# Side-chain swaps in a minibinder against an ester cyclase

A protein surface that mixes hydrocarbon, charged groups and backbone amides poses a chemical problem. A binder has to cover the nonpolar parts while replacing the hydrogen bonds that polar groups lose when water is displaced. The surface here belongs to an ester cyclase from the Terrabacteria group, and the binder is a 63-residue miniprotein.

Target sequence: MPDTELERNKAVVRRMVDEVLNEGRLDAIDELYAPALAAGARRWIAPFRASFPDMHMDVVDLIAEGDKVVGRFTCSGTHLGEWLRDAPTGRRFEKVDEVYIFRLRAGRIIHAWGIEDTLGRLEQLGLR

Starting binder sequence: GDDDDDDLNITLIYDDDGDIVAMIVEDDDDDDDRDDNLKIRITQDDDGNLAMITELSLNPDAQ

This is the structural model for those sequences.
Amino acid sequence: MPDTELERNKAVVRRMVDEVLNEGRLDAIDELYAPALAAGARRWIAPFRASFPDMHMDVVDLIAEGDKVVGRFTCSGTHLGEWLRDAPTGRRFEKVDEVYIFRLRAGRIIHAWGIEDTLGRLEQLGLR
Amino acid sequence: GDDDDDDLNITLIYDDDGDIVAMIVEDDDDDDDRDDNLKIRITQDDDGNLAMITELSLNPDAQ
């Protein structure tokens, strides 16, 4: 895959972090995800933002190879809405580790898989 | 508030102290025309860490 396409794919993921996750521009999902995946992306992202409306994702690493981008992220936010059936605590979590692998086609996300340190988040919120 | 029926099946598993140790969120089986598939689960690893694993994919019929 040409180097410029790898940089394009990383830029798509960075826009998703900046615009959708950090700024809450959920309409940007329609630009960054394949059309058939957009509804699922909304079902994934919108509830998390409702629970943590001031969430902020930092990009620690982005690595592109082939049609994939791997991101290492940290996430911070304030527990202001229900999450995992727990009423909001008003507490913050900071720099919780997340890793995601995205696949892209024609500049749009067509698959996402990731893992998050949920014990760390729960402990910081006082829910563990 | 927002009354979106997400057509998601949610299963929660708790330990003896009442703490969540597993969760599975999957699309409802009855929604067979959906183009995408969202799976979210919380699981415990071999070291006792709780991790959330998320996968968003295209259903085979959407291709």
């Amino acid at each position: 895959m040409p180097d410029t396409e790898l940089e394009r794919n990383k830029a798509v993921v960075r826009r998703m972090v900046d615009e959708v996750l950090n700024e809450g521009r959920l309409d940007a999902i329609d630009e960054l995800y394949a059309p058939a995946l957009a509804a699922g992306a909304r079902r994934w992202i919108a509830p998390f933002r409702a629970s943590f409306p001031d969430m902020h994702m930092d990009v620690v690493d982005l690595i592109a190879e082939g049609d994939k981008v791997v991101g290492r992220f940290t996430c911070s936010g304030t527990h202001l809405g229900e999450w995992l059936r727990d009423a909001p605590t008003g507490r913050r979590f900071e720099k919780v580790d997340e890793v995601y692998i995205f696949r892209l086609r024609a500049g749009r996300i067509i698959h996402a898989w990731g893992i998050e340190d949920t014990l760390g988040r729960l402990e910081q919120l006082g829910l563990r | 508030g927002d009354d979106d029926d997400d057509d998601l099946n949610i299963t929660l598993i708790y330990d003896d102290d009442g703490d969540i140790v597993a969760m599975i969120v999957e699309d409802d089986d009855d929604d067979d025309d959906r183009d995408d598939n969202l799976k979210i689960r919380i699981t415990q690893d071999d070291d006792g860490n709780l991790a959330m694993i998320t996968e968003l994919s295209l259903n085979p019929d959407a291709q």

All structures and effects on binding come from computation, not from experiment. Each design is compared with the parent sequence, meaning the best one found up to that point.

At the start, the binder's fourth strand pairs with the target's backbone at Ala112, Gly114 and Glu116, and continues onto Thr118 and Leu119. Its third strand meets the target helix bearing Leu37, Arg43 and Trp44, while other binder residues reach the target loop containing Leu84 and Arg85.

## 1. D36Y

With D36Y, in the binder's third strand, predicted affinity rises. Asp36 lies against the target's Leu37 and Gly40, hydrogen-bonds to the Gly40 backbone and forms a salt bridge with Arg43. Tyr36 gives up those polar interactions but covers the target's Ala39 as well as Leu37 and Gly40. A broad ring probably suits this patch of small and nonpolar residues better than a carboxylate that is costly to strip of water. Tyr36 enters the parent sequence.

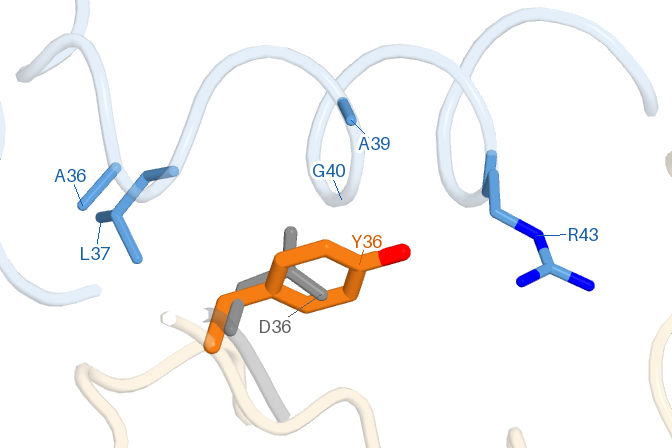
D36Y beside the target's Leu37, Ala39, Gly40 and Arg43, with the old side chain gray, the new one orange and target residues blue. Only one of the repeated predictions is pictured each time, with dashes for its possible hydrogen bonds; a bond that most other predictions lack is treated as absent in the text.

## 2. L38V

L38V, further along the same strand, is disfavored by the calculation. Leu38 reaches the target's Arg43 and Trp44, whereas Val38 touches only Gly40. Elsewhere, binder Thr54 gains the target's Tyr100, and binder Asp35 loses the target's Ala36. Valine appears too short to reach the indole and the arginine's hydrocarbon stem, so leucine stays.

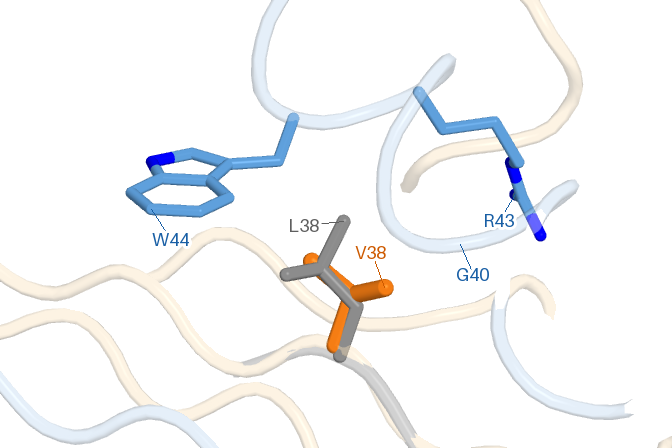
L38V with the target's Gly40, Arg43 and Trp44.

## 3. L12Y and A51S

The calculation favors the combination of L12Y in the first strand and A51S in the fourth. Leu12 touches only the target's Arg85, while Tyr12 spans both Leu84 and Arg85. Ser51 rests on the target's Ile115 just as alanine does, and binder Leu50 loses a contact with the target's Arg128. Wider coverage of the loop by the ring is a plausible explanation, but neither swap is tested alone. Both carry forward.

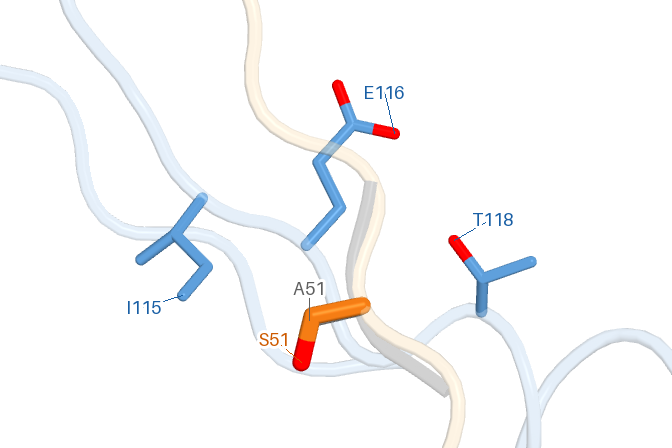
A51S near the target's Ile115, Glu116 and Thr118.

## 4. I10E, I13T and I20L

I10E and I13T in the first strand, together with I20L in the following loop, raise predicted affinity. Neither isoleucine in the strand has a steady target contact. Thr13 has none either, and Glu10 just grazes the target's Arg85, bringing an opposite charge near it. Leu20 keeps the backbone hydrogen bond to the target's Arg128 and adds packing against Leu84.

Binder Met52 also gains the target's Leu84 as Met23 loses it, and Tyr36 now leans on the target's Arg43. The benefit cannot be assigned to one swap, and all three join the parent sequence.

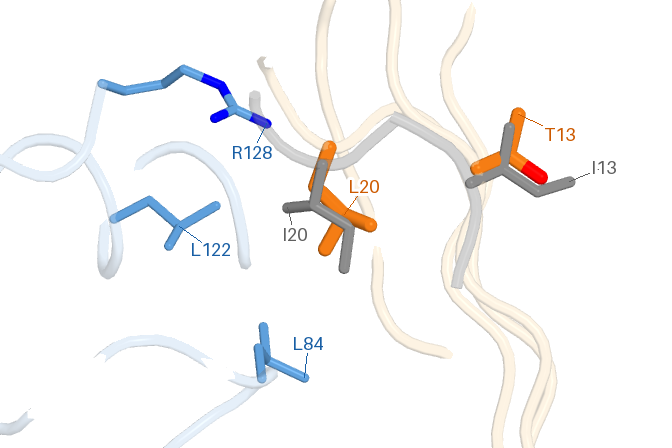
I20L and I13T, shown with the target's Leu84, Leu122 and Arg128.

## 5. Y36L and L50I

Predicted affinity falls sharply when Y36L in the third strand accompanies L50I in the fourth. In the parent sequence, Tyr36 covers the target helix and hydrogen-bonds to Arg43, while Leu50 meets the target's Thr118 and Leu119 through both packing and backbone hydrogen bonds. The new complex cannot be modelled with confidence, so its contacts are unknown. Losing the phenol or moving a branch closer to the paired backbone could each be responsible. Neither swap is kept.

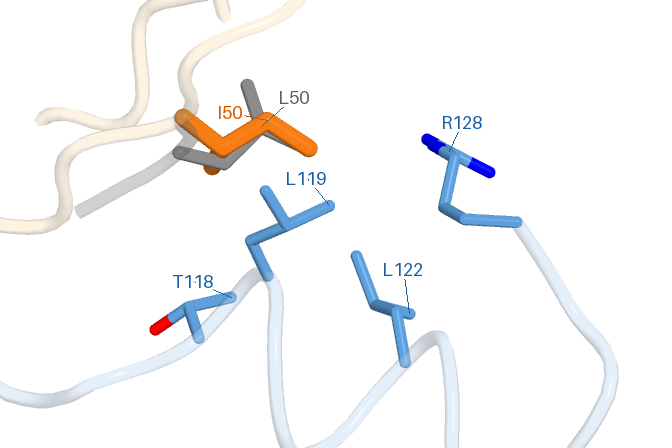
L50I with the target's Thr118, Leu119, Leu122 and Arg128.

## 6. I53T

The fourth-strand swap I53T lowers predicted affinity. Ile53 lies across the target's Trp113 and Ile115, and Thr53 retains only Ile115. Binder Asn49 gains the target's Leu119, while Tyr36 loses its packing on the target's Arg43. Threonine keeps the branching that suits a strand, so the likely shortcoming is a smaller, more polar side chain facing the indole. Isoleucine remains.

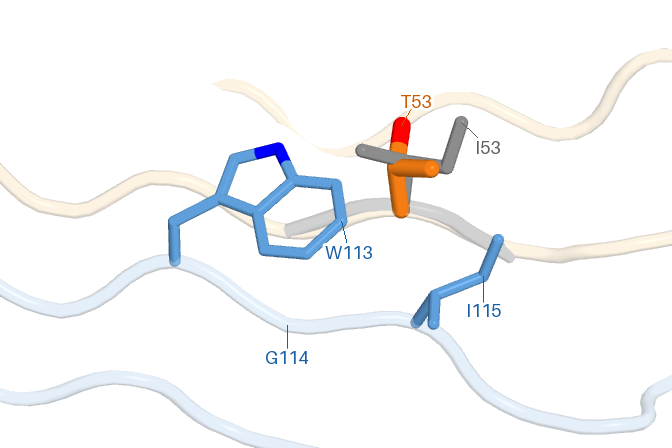
I53T beside the target's Trp113, Gly114 and Ile115.

## 7. L38Q, M52W and L56I

Combining L38Q in the third strand with M52W and L56I in the fourth is strongly disfavored by the calculation. In the parent sequence, Leu38 contacts the target's Arg43 and Trp44, and Met52 contacts Leu84 and Glu116. Leu56 nestles among the target's Tyr33, Leu37, Gly40 and Ala41. Both fourth-strand residues also hydrogen-bond to the target through their backbones.

No reliable arrangement emerges for the new design. Added polarity, added bulk and altered branching are all possible causes, and all three swaps are dropped.

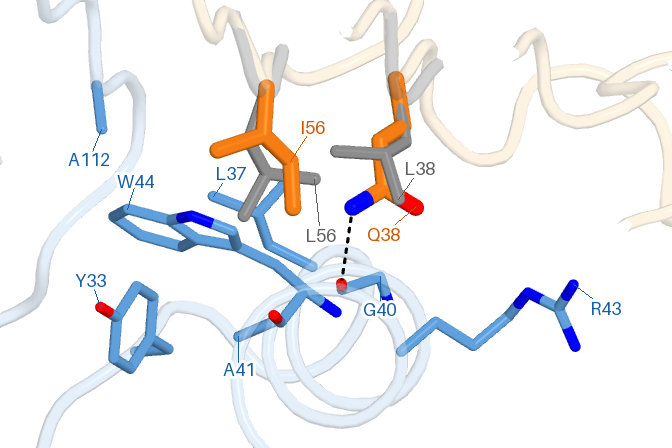
L56I and L38Q among the target's Tyr33, Leu37, Gly40, Ala41, Arg43 and Trp44.

## 8. N49L

With N49L in the fourth strand, predicted affinity falls. Asn49 only brushes the target's Leu119, whereas Leu49 packs against it. An added hydrophobic contact would ordinarily be expected to help, so the contacts do not explain this result. Asparagine stays.

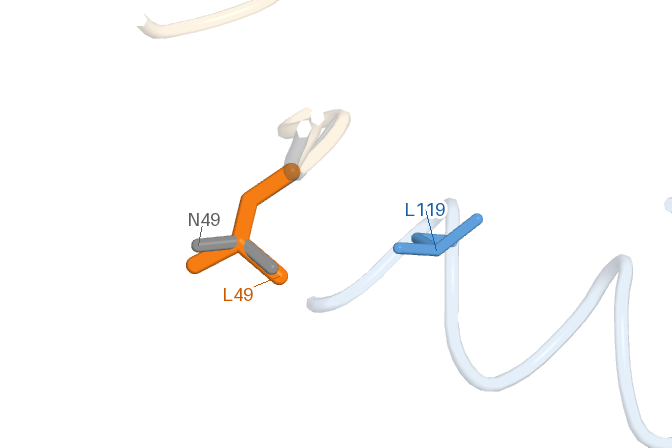
N49L next to the target's Leu119.

## 9. D27P

The loop swap D27P leaves predicted affinity essentially unchanged. Asp27, salt-bridged to the target's Arg43 in the starting design, barely reaches it in the parent sequence, and Pro27 has no steady target contact. Binder Tyr36 also loses its packing on that arginine. The aspartate seems to contribute little by this stage, but proline brings no advantage and is not adopted.

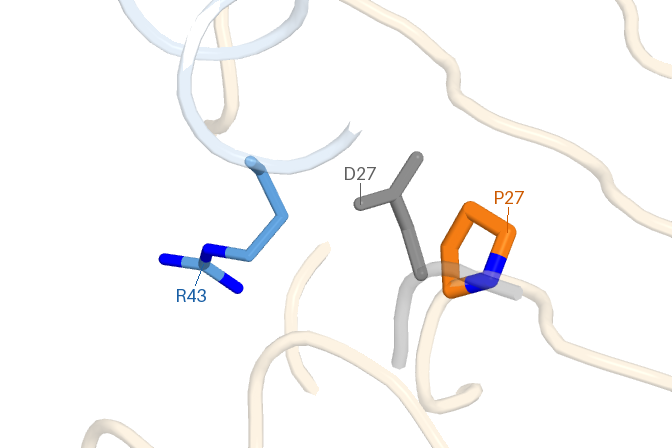
D27P with the target's Arg43.

## 10. D7G, S51D and L56N

A large fall in predicted affinity follows the loop swap D7G combined with S51D and L56N in the fourth strand. Gly7, like aspartate, is only in glancing contact with the target's Arg43. Asp51 still meets the target's Ile115, now placing a charge against hydrocarbon. Asn56 preserves the backbone pairing with the target's Ala112 and touches Leu37 and Gly40, but loses Tyr33 and Ala41.

Polar groups at these two nonpolar sites are the likeliest cause, though their shares cannot be separated. The parent sequence stands.

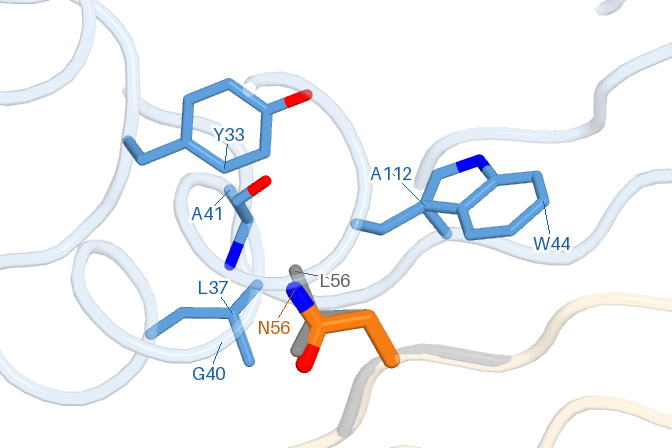
L56N amid the target's Tyr33, Leu37, Gly40, Ala41, Trp44 and Ala112.

## 11. L8R and L50F

The calculation strongly disfavors L8R, in a loop, paired with L50F in the fourth strand. Leu8 rests on the target's Arg43, while Arg8, which shares its charge, makes no steady contact. Phe50 reaches the target's Leu119, Leu122 and Arg128 but forfeits the backbone hydrogen bonds to Thr118 and Leu119.

Binder Tyr12, Tyr36 and Ser51 each lose packing, while Met23, Asp27 and Thr54 gain some. The ring may pry the strand from its pairing, although Arg8 could also contribute. Both swaps are discarded.

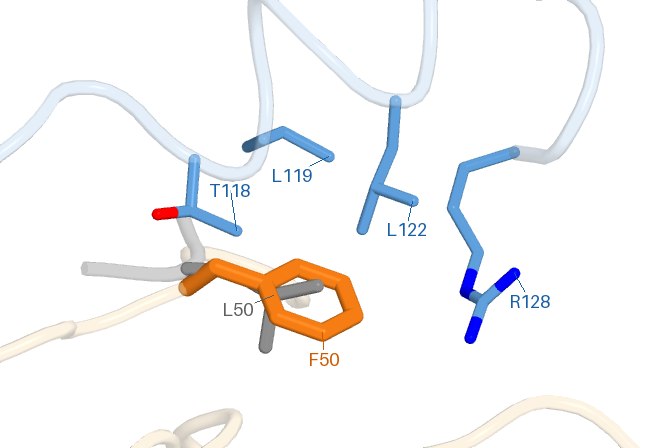
L50F alongside the target's Thr118, Leu119, Leu122 and Arg128.

## 12. D5E

D5E, in a helical stretch near the binder's N-terminus, makes no appreciable difference to predicted affinity. Asp5 has no steady target contact, and the longer Glu5 only skims the target's Arg43. Binder Tyr36 again loses its packing on that arginine without evident cost. Keeping the same charge at the periphery probably changes little, and aspartate is retained.

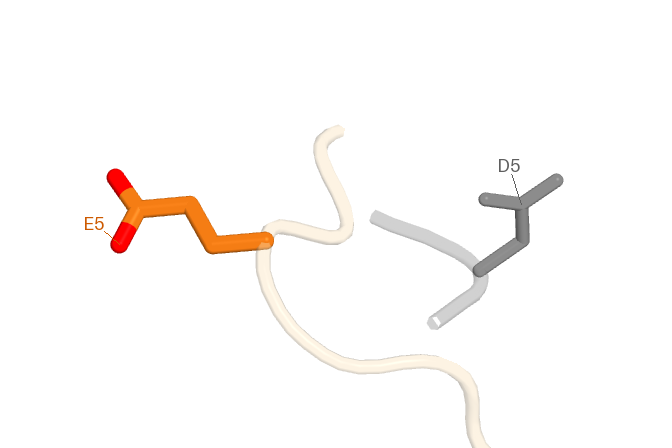
D5E, with the old binder laid onto the new pose and no target residue close enough to be drawn.

## 13. L58I

Predicted affinity holds roughly steady with L58I, late in the fourth strand. Leu58 covers the target's Ala36 and Leu37, and Ile58 keeps both while adding Ile110. This nonpolar patch apparently accepts either isomer, with no clear reward for the extra contact. The parent sequence keeps leucine.

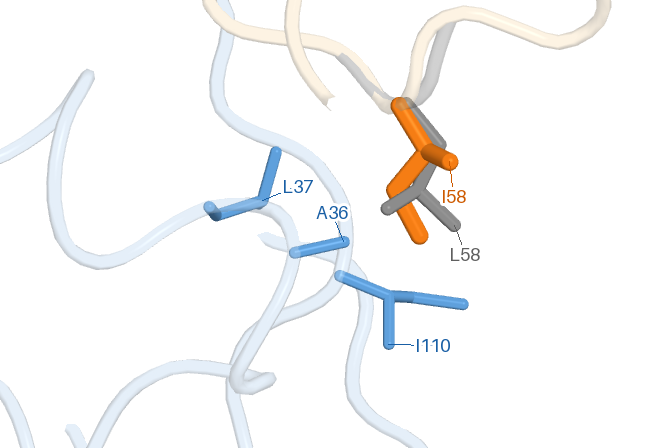
L58I against the target's Ala36, Leu37 and Ile110.

## 14. D27T

The loop swap D27T is favored by the calculation. Threonine, like aspartate, hardly touches the target's Arg43. However, binder Arg34 no longer sits close to that arginine, which may relieve repulsion between the two positive charges. Removing the acid is not a sufficient explanation, since proline does that too without benefit. The effect is probably indirect, and Thr27 carries forward.

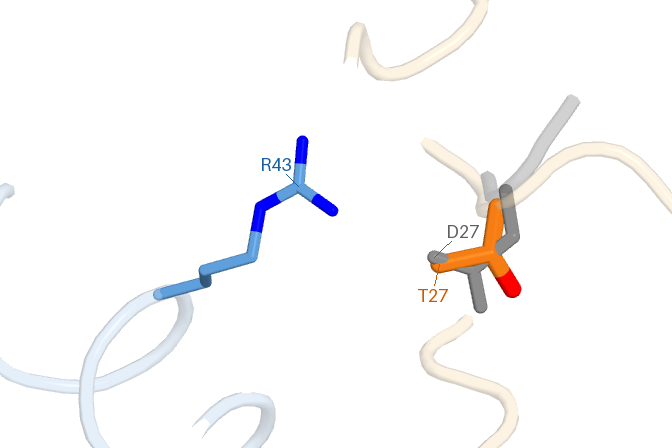
D27T with the target's Arg43.

## 15. D19N, T27P and I42L

Together, the loop swaps D19N and T27P and the third-strand swap I42L make predicted affinity fall. Asn19 still lies against the target's Arg128 but lacks the complementary charge. Pro27 loses the faint contact with the target's Arg43, and Leu42 shifts from the target's Leu84 to Thr118.

Binder Met52 likewise trades packing on the target's Glu116 for Thr118. Binder Glu10 loses the salt bridge it makes to the target's Arg85 in the parent sequence, and Tyr36 loses its hydrogen bond to the target's Arg43. The cost may be spread across these changes, and none of the swaps is kept.

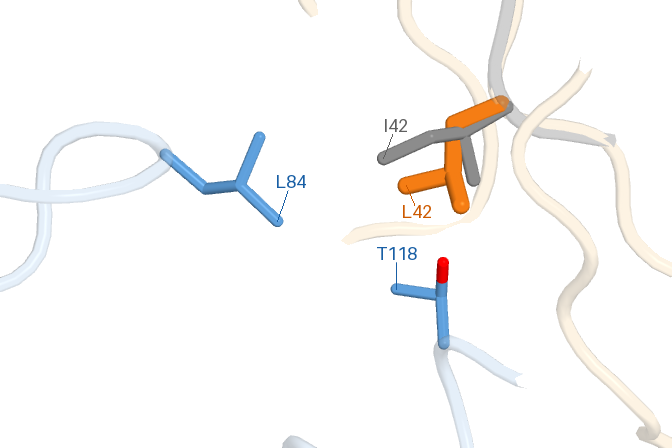
I42L near the target's Leu84 and Thr118.

## 16. D7Y

The calculation is largely indifferent to the loop swap D7Y. Asp7 sits at the edge of contact with the target's Arg43, and Tyr7 makes a backbone hydrogen bond to it. Such a bond may simply replace one to water, leaving little net gain. The swap is not adopted.

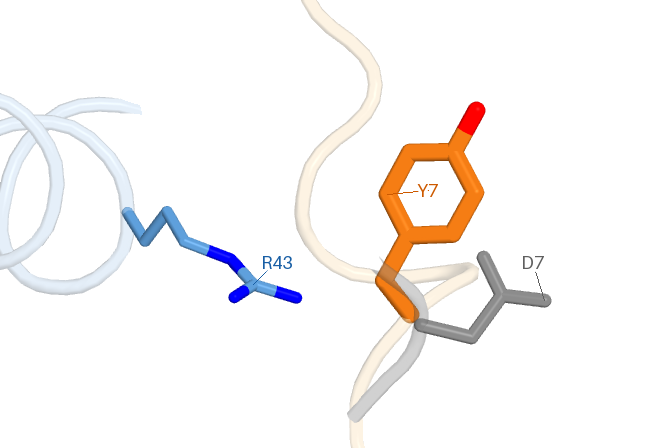
D7Y with the target's Arg43.

## The resulting binder

The best sequence is that of design 14, which carries I10E, L12Y, I13T, I20L, D27T, D36Y and A51S. Its predicted affinity is far above that of the start, and its interface is modelled with confidence.

Final binder sequence: GDDDDDDLNETYTYDDDGDLVAMIVETDDDDDDRDYNLKIRITQDDDGNLSMITELSLNPDAQ

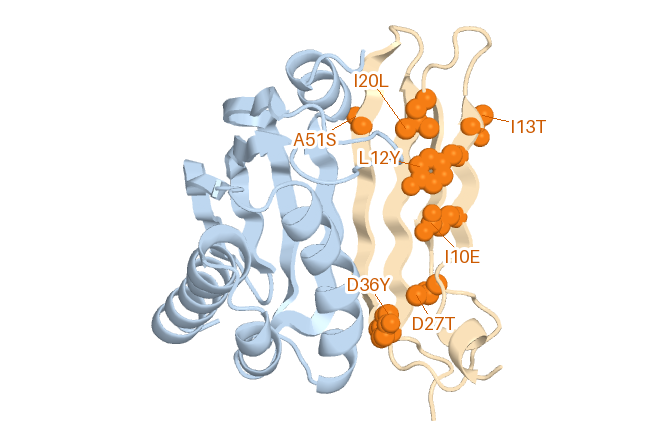
The whole final complex, with the target pale blue, the binder pale orange and side chains that differ from the start as orange spheres.

## What this target wants

The predictions favor a binder strand whose backbone pairs with the target at positions 50, 52, 54 and 56, supported by well-fitted nonpolar side chains. Binder position 53 does better with isoleucine than threonine over the target's Trp113 and Ile115. Leu50, Met52, Leu56 and a small, uncharged residue at 51 are the safer choices, although their unfavorable replacements appear only in combinations.

Against the target helix, the calculation favors tyrosine at binder position 36 and leucine's reach toward Trp44 at 38, while 58 accepts leucine or isoleucine. Around the target's Leu84 and Arg85, the favored design places Tyr12, Leu20, Ile42 and an acidic Glu10, none tested singly. Threonine is preferred at binder position 27, and the single swaps at 5 and 7 matter little.

The predictions argue against shortening the hydrophobic side chains at 38 and 53, and more tentatively against polar groups on nonpolar patches, bulk that disturbs the backbone pairing, and positive charge near the target's Arg43. Extra contact alone does not ensure higher predicted affinity, as leucine at binder position 49 shows.